The binder covers a surface built mostly of β-strands on an OB-fold protein from Levilactobacillus. A glycine-rich patch lies beside a few hydrophobic side chains, and several acidic residues offer partners for positive charges.

Target sequence, possibly one domain of the protein: MSLDDFIGNPERYEGKNIKTSGTVSYIQRESDNNTMDYVVLNNSDDSAATVTEIEVEDMHDNHITEGDNITVEGGGLTQTVKLHGKTLKSDIIVDSVIVN

Starting binder, a 124-residue nanobody: QVKLEESGGGSVQTGGSLRLTCAASGRTFLIFRMGWFRQAPGKEREFVSGIKWFSGRTGYADSVKGRFTISRDNAKNTVDLQMNSLKPEDTAIYYCAAGSGAGLRDLSARSQYWGQGTQVTVSS

The two are predicted to dock like this:
Amino acid sequence: MSLDDFIGNPERYEGKNIKTSGTVSYIQRESDNNTMDYVVLNNSDDSAATVTEIEVEDMHDNHITEGDNITVEGGGLTQTVKLHGKTLKSDIIVDSVIVN
Amino acid sequence: QVKLEESGGGSVQTGGSLRLTCAASGRTFLIFRMGWFRQAPGKEREFVSGIKWFSGRTGYADSVKGRFTISRDNAKNTVDLQMNSLKPEDTAIYYCAAGSGAGLRDLSARSQYWGQGTQVTVSS
């Protein structure tokens, strides 16, 4: 599915399996329980973004860094997350990830 | 609310097998991870196995790799733990757990749900 469709309609996909792609624009690696990273994915024209949550093992195993285009599969969630001075309104809890 | 109910526990001799089942009910759309933990007397609860709900990817504690297999049934909202080659060290109360966070082994703190537990006893 398109990242734009998810970002524009996150409530339609809550608890649903989502497979989509985007460009990594920001990674928050710091947490009290260092088991996952917040990874912001931008759409193709950088006009919209969502947060994703990716386990640190997957981040490491796939060598994910800012600027990568990645495909994620996971569950959709509507929530408000504040990262790096921006407010994002959708999330994907990632089950699997690949770098394109 | 998500409710988790375990079944299939019991007593078995060393080398035997048991199959545990956990059934989820209620607001099951909140389940993104599901798995099993265990607690032996006088020990802390420890991760046994877990499954990522959408992809089916699994994780195992080193102590059970190759002997235990976790699987899910999406239609029934259940997970099963097939336990083969059981040892006295596997004796514990086994707890089903579910959550919506990304971490599998710690089932991150958000939306964490637990069953009441089922006893597994492995005699020598």

Numbering runs sequentially along each chain and follows no antibody scheme. All structures and binding effects here are computed, not measured. Each variant makes replacements in the working design, the best binder so far, which is initially the starting sequence.

## Variant 1

Leu104→Phe + Arg110→Ile alters the binder's CDR3. The leucine's backbone hydrogen-bonds to target Glu55, while the arginine forms a salt bridge with target Glu53 and a hydrogen bond with Gln79. The change decreases predicted affinity. No reliable binding pose emerges; losing a positive charge beside an acidic residue is a plausible cause.

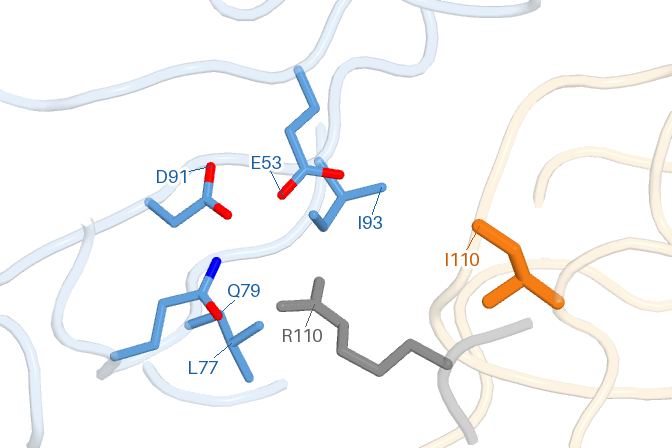
Arg110→Ile, overlaid on the earlier pose, with the old side chain gray, the new one orange, and target residues including Glu53 and Gln79 blue. Here and below, any dashes link polar atoms that lie close in one sampled model; the discussion ignores those that don't recur across predictions.

## Variant 2

In Ser100→Asn + Ala102→Pro, the CDR3 serine grazes target Ile93 and the alanine rests against target Met36 and Glu53. The predicted binding verdict is an improvement, and this becomes the working design.

The proline keeps the alanine's contacts and the asparagine lightly touches target Leu77 and Ile93, while binder Asp106 loses its packing against target Thr35. These contacts hardly explain the gain. Proline may stiffen the loop in a useful shape, but neither replacement is tested alone.

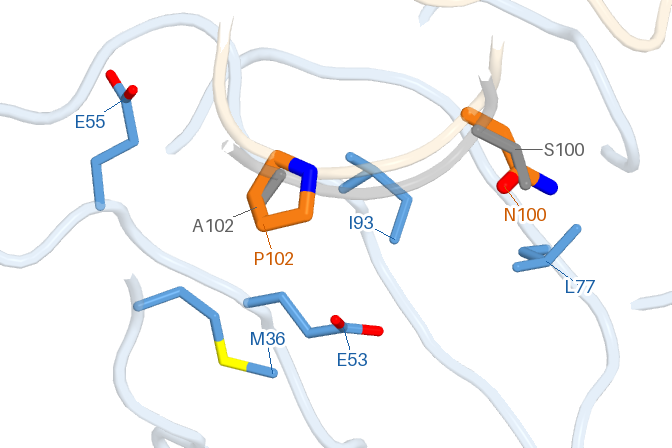
Ala102→Pro + Ser100→Asn beside target Met36, Glu53, Leu77 and Ile93.

## Variant 3

Phe54→Lys + Asn100→Asp introduces two charges. The CDR2 phenylalanine lies across target Gly15, Lys16, Asn17, Gly74, Gly75 and Asp95, and its backbone hydrogen-bonds to that aspartate. The asparagine brushes target Leu77 and Ile93.

Engagement with the target is predicted to fade sharply, and the binder cannot be placed with confidence. Glycines leave backbone exposed for a flat ring to lie on, and a flexible, charged lysine probably covers such a patch poorly.

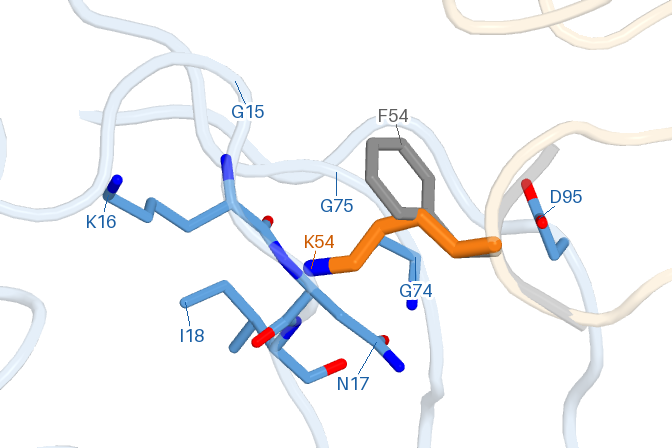
Phe54→Lys, overlaid on the earlier pose, near target Gly15, Gly74 and Gly75.

## Variant 4

Phe32→Ser + Arg33→Lys + Phe54→Trp + Gly103→Ala spans all three loops. In CDR1, Phe32 sits against target Gly15, Gly75, Leu77 and Ile93, while the arginine pairs with target Asp95 and hydrogen-bonds to the Val94 backbone. Binder Phe54 covers the glycine patch, and Gly103 skims target Glu55.

Computationally, this binder compares very unfavorably with the working design, and its pose is uncertain. Serine probably gives up hydrophobic packing, and even the conservative lysine and tryptophan may fit poorly.

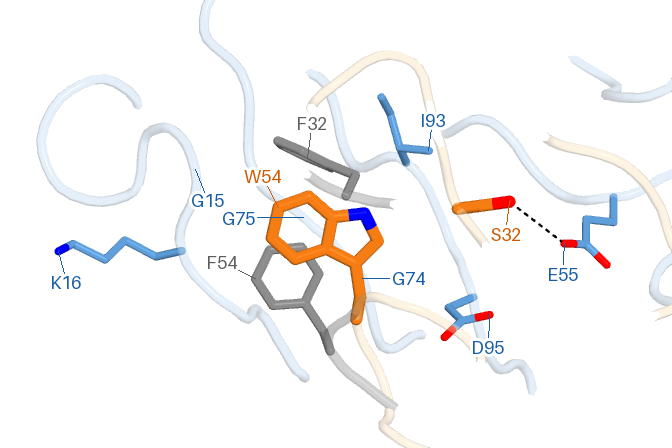
Phe54→Trp + Phe32→Ser with target Gly15, Gly75, Ile93 and Asp95.

## Variant 5

Trp53→Tyr + Phe54→Leu changes CDR2 neighbors, the first just reaching target Asp95 and the second covering the glycine patch. The pair greatly decreases predicted affinity, leaving no dependable pose. Since the tryptophan makes so little contact, leucine may be a poor substitute for the flat ring, although the tryptophan could also support the loop.

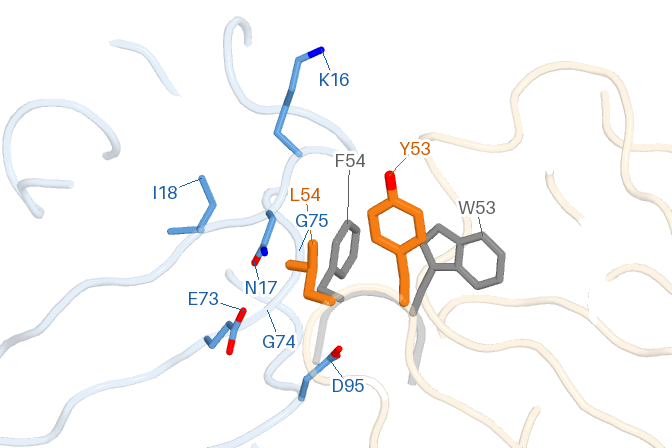
Phe54→Leu + Trp53→Tyr, overlaid on the earlier pose, near target Gly74, Gly75 and Asp95.

## Variant 6

The replacements are Phe29→Asp + Phe32→Ser + Lys52→Tyr + Arg110→Tyr. Binder Phe29 grazes target Glu14 and Gly15, and binder Phe32 meets the hydrophobic patch at target Leu77 and Ile93. The lysine forms salt bridges with target Glu55 and Asp58, and the arginine with Glu53.

The computed verdict is much worse binding. No pose is trustworthy, plausibly because a packing ring and two complementary charges disappear together.

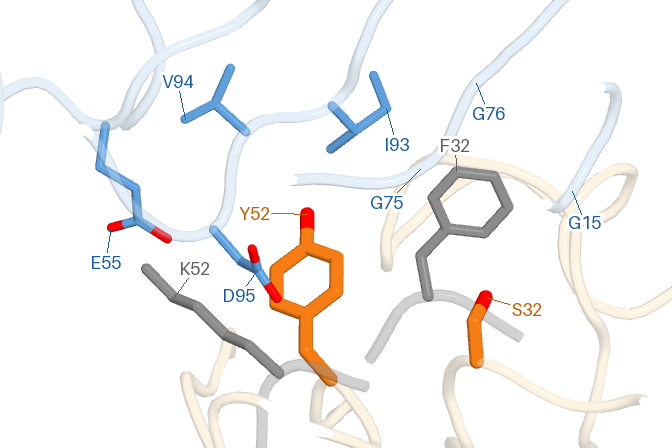
Lys52→Tyr + Phe32→Ser with target Glu55, Gly75, Ile93 and Asp95.

## Variant 7

In Phe29→Ser + Ile31→Val + Ala109→Gly + Ser111→Gly, the phenylalanine lightly touches target Glu14 and Gly15, and the others make no steady target contact. Engagement is predicted to intensify, and all four replacements join the working design.

The new serine only grazes target Gly15, and the other three remain out of steady contact. Elsewhere, binder Arg27 gains a salt bridge to target Glu14, and binder Pro102 settles against target Ile93. The benefit therefore looks indirect, perhaps through a shift in how the loops sit.

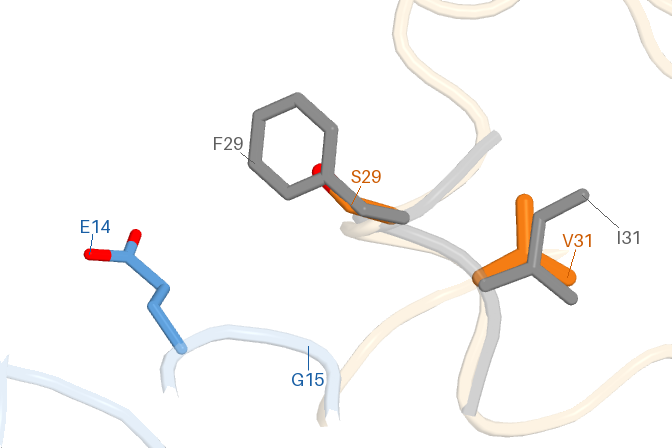
Phe29→Ser + Ile31→Val near target Glu14 and Gly15.

## Variant 8

Arg27→Asn + Asn100→Gln replaces the arginine paired with target Glu14 and the asparagine brushing target Leu77 and Ile93. Computationally, this variant binds comparably to the working design, which is retained.

Binder Asn27 has no steady contact, while the longer glutamine packs against target Leu77. Either the salt bridge is worth little or the added packing offsets its loss.

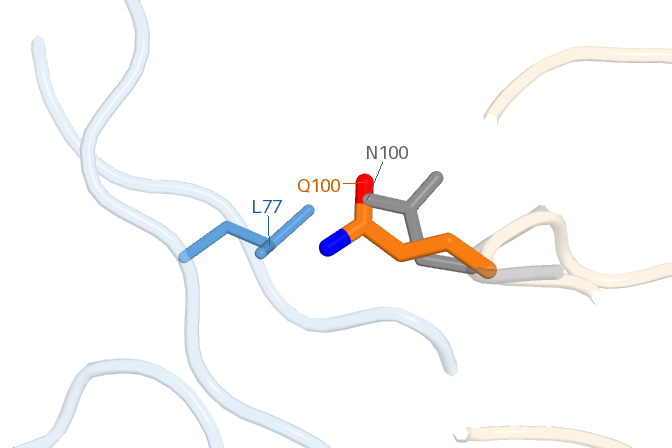
Asn100→Gln beside target Leu77.

## Variant 9

In Ser29→Gln + Leu30→Lys + Phe54→His + Pro102→Lys, the serine and leucine skim target Gly15 and Glu14, respectively. The phenylalanine covers the glycine patch, and the proline contacts target Met36, Glu53 and Ile93.

The change strongly decreases predicted affinity, and the placement is unresolved. Histidine's smaller, more polar ring may cover the patch less well, and lysine may be too long for the proline's site.

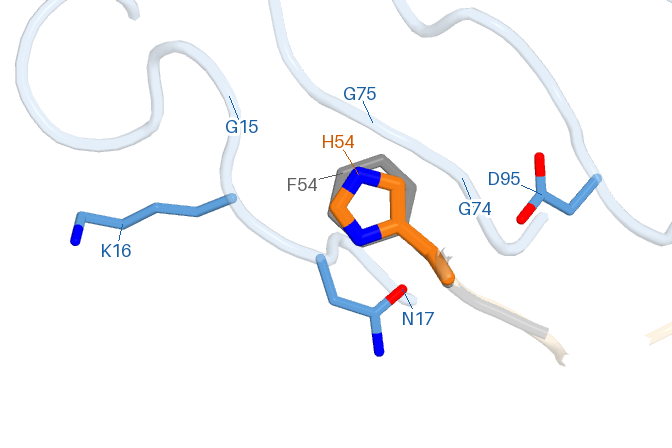
Phe54→His with target Gly15, Asn17, Gly74 and Gly75.

## Variant 10

Ser55→Thr + Asn100→Arg + Pro102→Asp + Arg110→Trp alters a CDR2 serine that touches target Asp95 and hydrogen-bonds to it through the backbone. The asparagine grazes the hydrophobic patch, the proline meets target Met36, Glu53 and Ile93, and the arginine pairs with Glu53. The predicted verdict is much weaker binding.

The threonine adds packing against target Glu73 and another hydrogen bond to Asp95, and the new arginine bridges to target Glu53 and Asp91. However, the new aspartate only grazes target Asn33, and the tryptophan finds no steady partner. Binder Phe32 and Phe54 also lose packing against target Gly15 and Asp95, respectively. The new polar contacts apparently cannot repay these losses, and target Glu53 may repel the introduced aspartate.

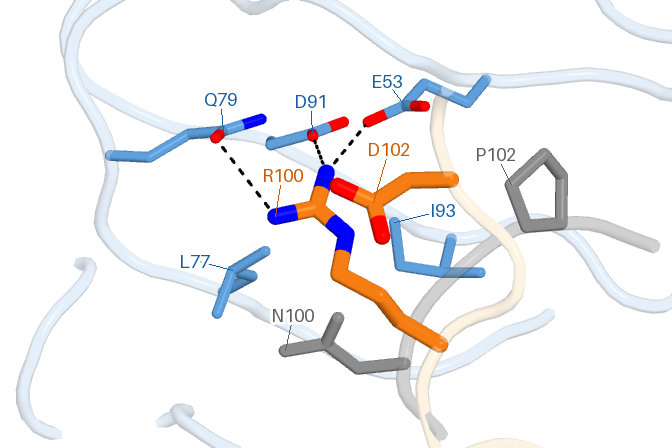
Pro102→Asp + Asn100→Arg, with the old binder overlaid on the new pose, near target Glu53, Asp91 and Ile93.

## Variant 11

Lys52→Ser + Asp106→Met replaces the lysine bridging target Glu55 and Asp58 and an aspartate brushing target Asn33 and Thr35. Modelled engagement fades steeply.

The serine hydrogen-bonds to target Asp95 but makes neither salt bridge, and the methionine has no steady contact. Binder Phe54 also loses its packing against target Gly74 and Asp95, along with its backbone hydrogen bond. This suggests that the lysine both matches the acidic surface and helps seat CDR2.

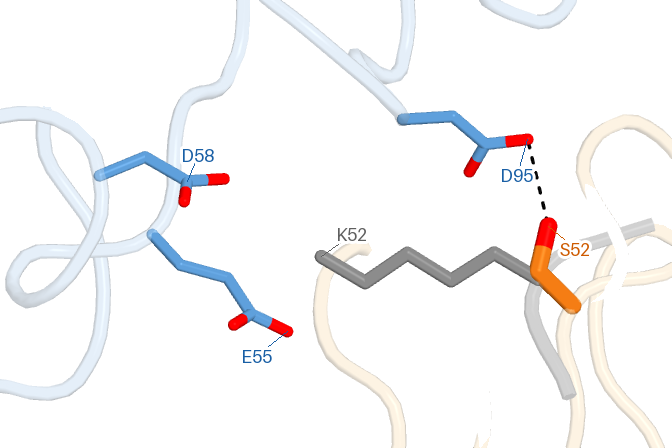
Lys52→Ser with target Glu55, Asp58 and Asp95.

## Variant 12

Phe54→Leu + Gly103→Glu + Leu104→Ile + Arg110→Met changes the ring on the glycine patch, two residues skimming target Glu55, and the arginine paired with target Glu53. Computationally, it binds far less favorably than the working design, with no credible pose. Besides removing the ring, it makes CDR3 more negative, which probably suits the nearby glutamates poorly.

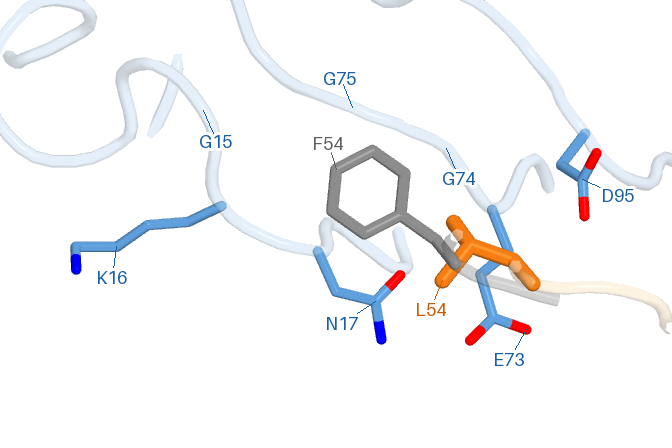
Phe54→Leu beside target Gly15, Asn17, Gly74 and Gly75.

## Variant 13

In Leu30→Phe + Arg33→Lys + Phe54→Asp + Gly103→Phe, the leucine and glycine graze target Glu14 and Glu55, respectively. The arginine holds target Val94 and Asp95, and the phenylalanine covers the glycine patch.

These replacements greatly decrease expected affinity, and no clear pose results. The aspartate removes a broad packing surface and may be repelled by target Asp95.

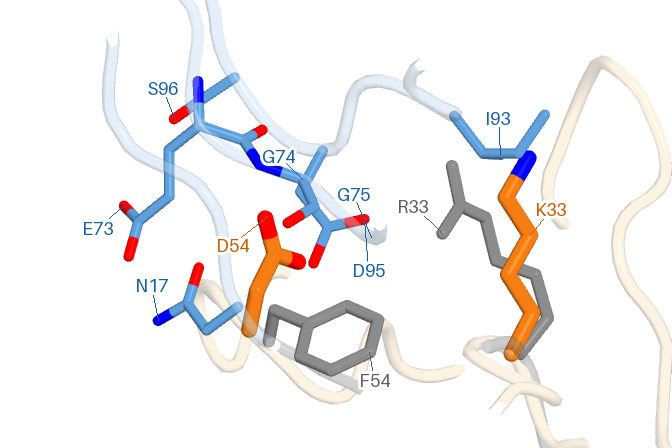
Phe54→Asp + Arg33→Lys, overlaid on the earlier pose, near target Gly74, Gly75 and Asp95.

## Variant 14

Arg33→Phe + Lys52→Gly + Trp53→Gly + Gly101→Ala replaces two basic residues that together pair with target Asp95, Glu55 and Asp58. The tryptophan and glycine lightly touch target Asp95 and Ile93, respectively.

The computed verdict is a large loss of binding, with the pose in doubt. Lost charge pairing is a likely cause, and adjacent glycines may also loosen CDR2.

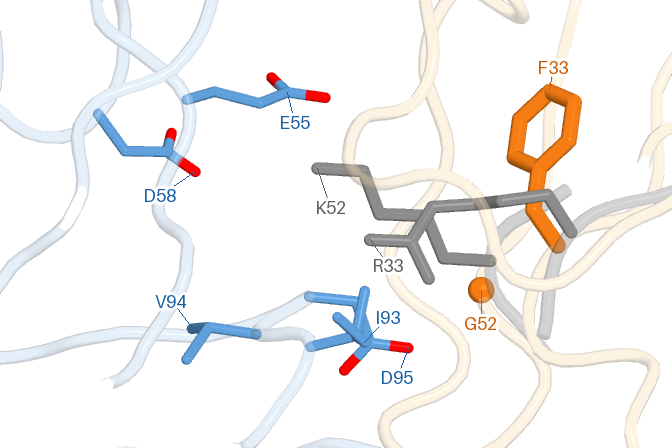
Lys52→Gly + Arg33→Phe with target Glu55, Asp58, Val94 and Asp95.

## Variant 15

In Phe32→Thr + Arg57→Ser + Leu104→Tyr + Asp106→Leu, the phenylalanine lies on the hydrophobic patch, and the arginine pairs with target Asp58 and hydrogen-bonds to the Asp95 backbone. The leucine brushes target Glu55, and the aspartate target Asn33 and Thr35.

Engagement is expected to fade markedly, and the binder has no reliable placement. Threonine and serine are probably too short to stand in for the ring and the long, charged arginine.

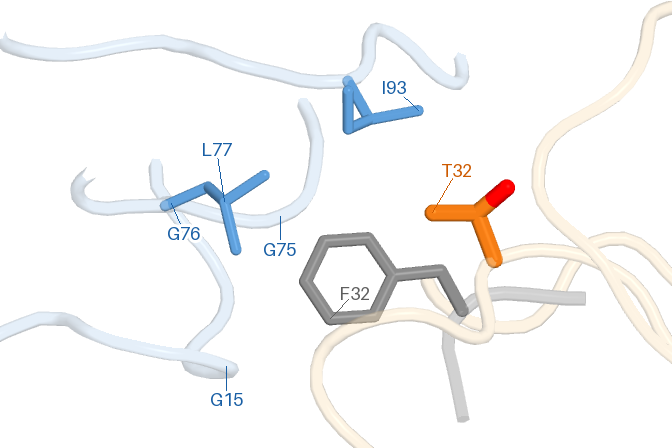
Phe32→Thr near target Gly15, Gly75, Leu77 and Ile93.

## Variant 16

Phe54→Leu + Ser55→Thr + Asn100→Asp + Asp106→Asn alters the ring on the glycine patch and the serine bonded to target Asp95. The asparagine skims target Leu77 and Ile93, and the aspartate target Asn33 and Thr35. Computationally, this binder fares far worse than the working design.

The leucine keeps target Gly15, Asn17 and Gly75 but loses Lys16, Gly74 and Asp95, and binder Arg57 no longer pairs with target Asp58. The threonine again adds contacts with target Glu73 and Asp95, while both CDR3 replacements stay marginal. Binder Pro102 gains packing against target Ile54 and Glu55, as does binder Arg110 against target Gln79. These gains seem unable to offset the thinner coverage and lost salt bridge.

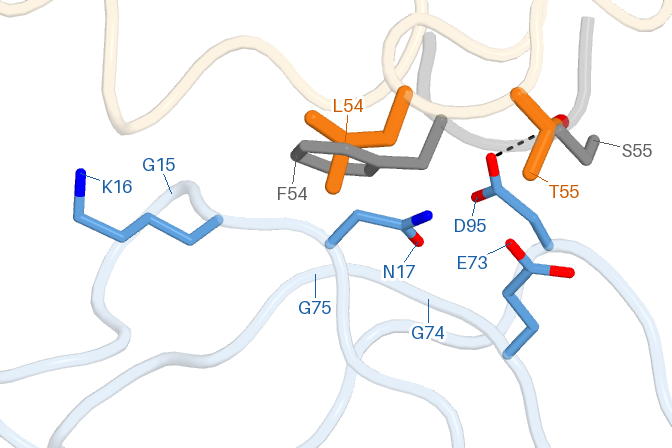
Phe54→Leu + Ser55→Thr with target Asn17, Glu73, Gly75 and Asp95.

## Variant 17

Phe32→Leu + Pro102→Lys changes two residues that both rest against target Ile93, the proline also meeting target Met36 and Glu53. The pair sharply decreases predicted affinity and gives no convincing pose. Although lysine could in principle pair with the glutamate, close packing may matter more here than added charge.

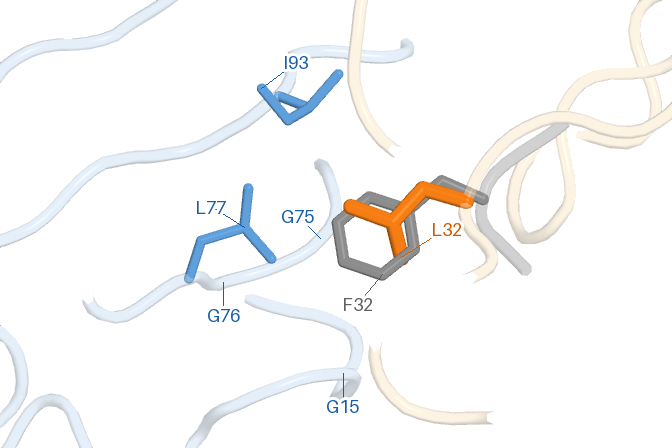
Phe32→Leu beside target Gly15, Gly75, Leu77 and Ile93.

## Variant 18

In Lys52→Asn + Ser108→Gly, the lysine bridges target Glu55 and Asp58, and the serine just reaches target Asn33. The modelled verdict is far poorer binding, without a settled pose. As the serine's contact is slight, the likelier cause is that a short, neutral asparagine cannot make the salt bridges.

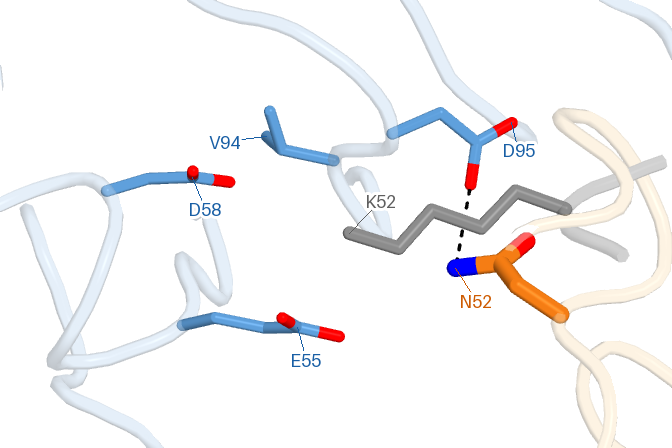
Lys52→Asn with target Glu55, Asp58 and Asp95.

## Variant 19

Lys52→Gln + Phe54→His + Ser55→Asn + Asp106→Ser changes CDR2 residues that together contact target Glu55, Asp58, Asp95 and the glycine patch, plus the aspartate grazing target Asn33 and Thr35. Predicted engagement fades severely, and the new contacts cannot be assigned. Glutamine keeps much of lysine's length and histidine keeps a ring, but the missing charge and hydrophobic surface probably matter.

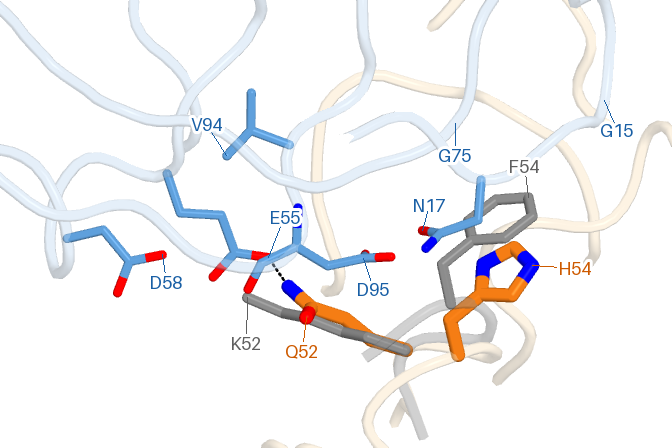
Phe54→His + Lys52→Gln with target Gly15, Glu55, Asp58 and Gly75.

## The resulting design

The best design overall is variant 7, which carries Phe29→Ser + Ile31→Val + Ser100→Asn + Ala102→Pro + Ala109→Gly + Ser111→Gly relative to the start. It is predicted to bind far better than the starting nanobody, with moderate confidence in the modelled interface.

Final sequence: QVKLEESGGGSVQTGGSLRLTCAASGRTSLVFRMGWFRQAPGKEREFVSGIKWFSGRTGYADSVKGRFTISRDNAKNTVDLQMNSLKPEDTAIYYCAAGNGPGLRDLSGRGQYWGQGTQVTVSS

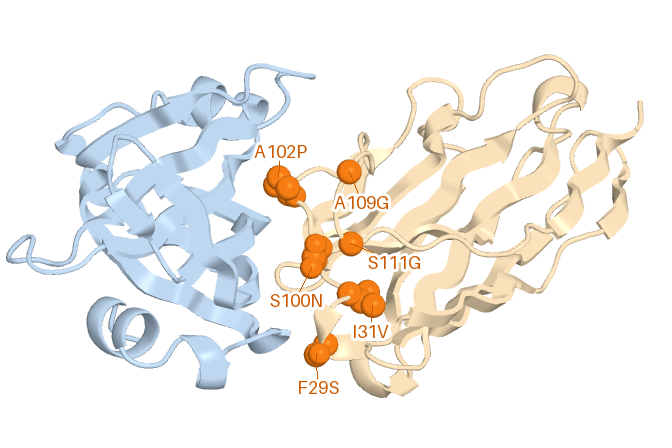
The final complex, with the target pale blue, the binder pale orange, and side chains that differ from the start as orange spheres.

## What this target wants

The predictions favor phenylalanine at binder positions 32 and 54, lying over the target's hydrophobic and glycine patches. They also favor long, positive side chains facing the acids: binder Arg33 at target Asp95, binder Lys52 at target Glu55 and Asp58, binder Arg57 at target Asp58, and binder Arg110 at target Glu53. Binder Ser55 adds a backbone hydrogen bond to target Asp95, and a compact proline at binder position 102 suits target Met36, Glu53 and Ile93.

Every variant combines replacements, so these individual roles are inferences. The predicted gains come from changes around this core that leave its rings and charges intact. The predictions argue against replacing either phenylalanine, even with leucine, neutralizing the core's basic residues, or placing a charge at binder position 100 or 102.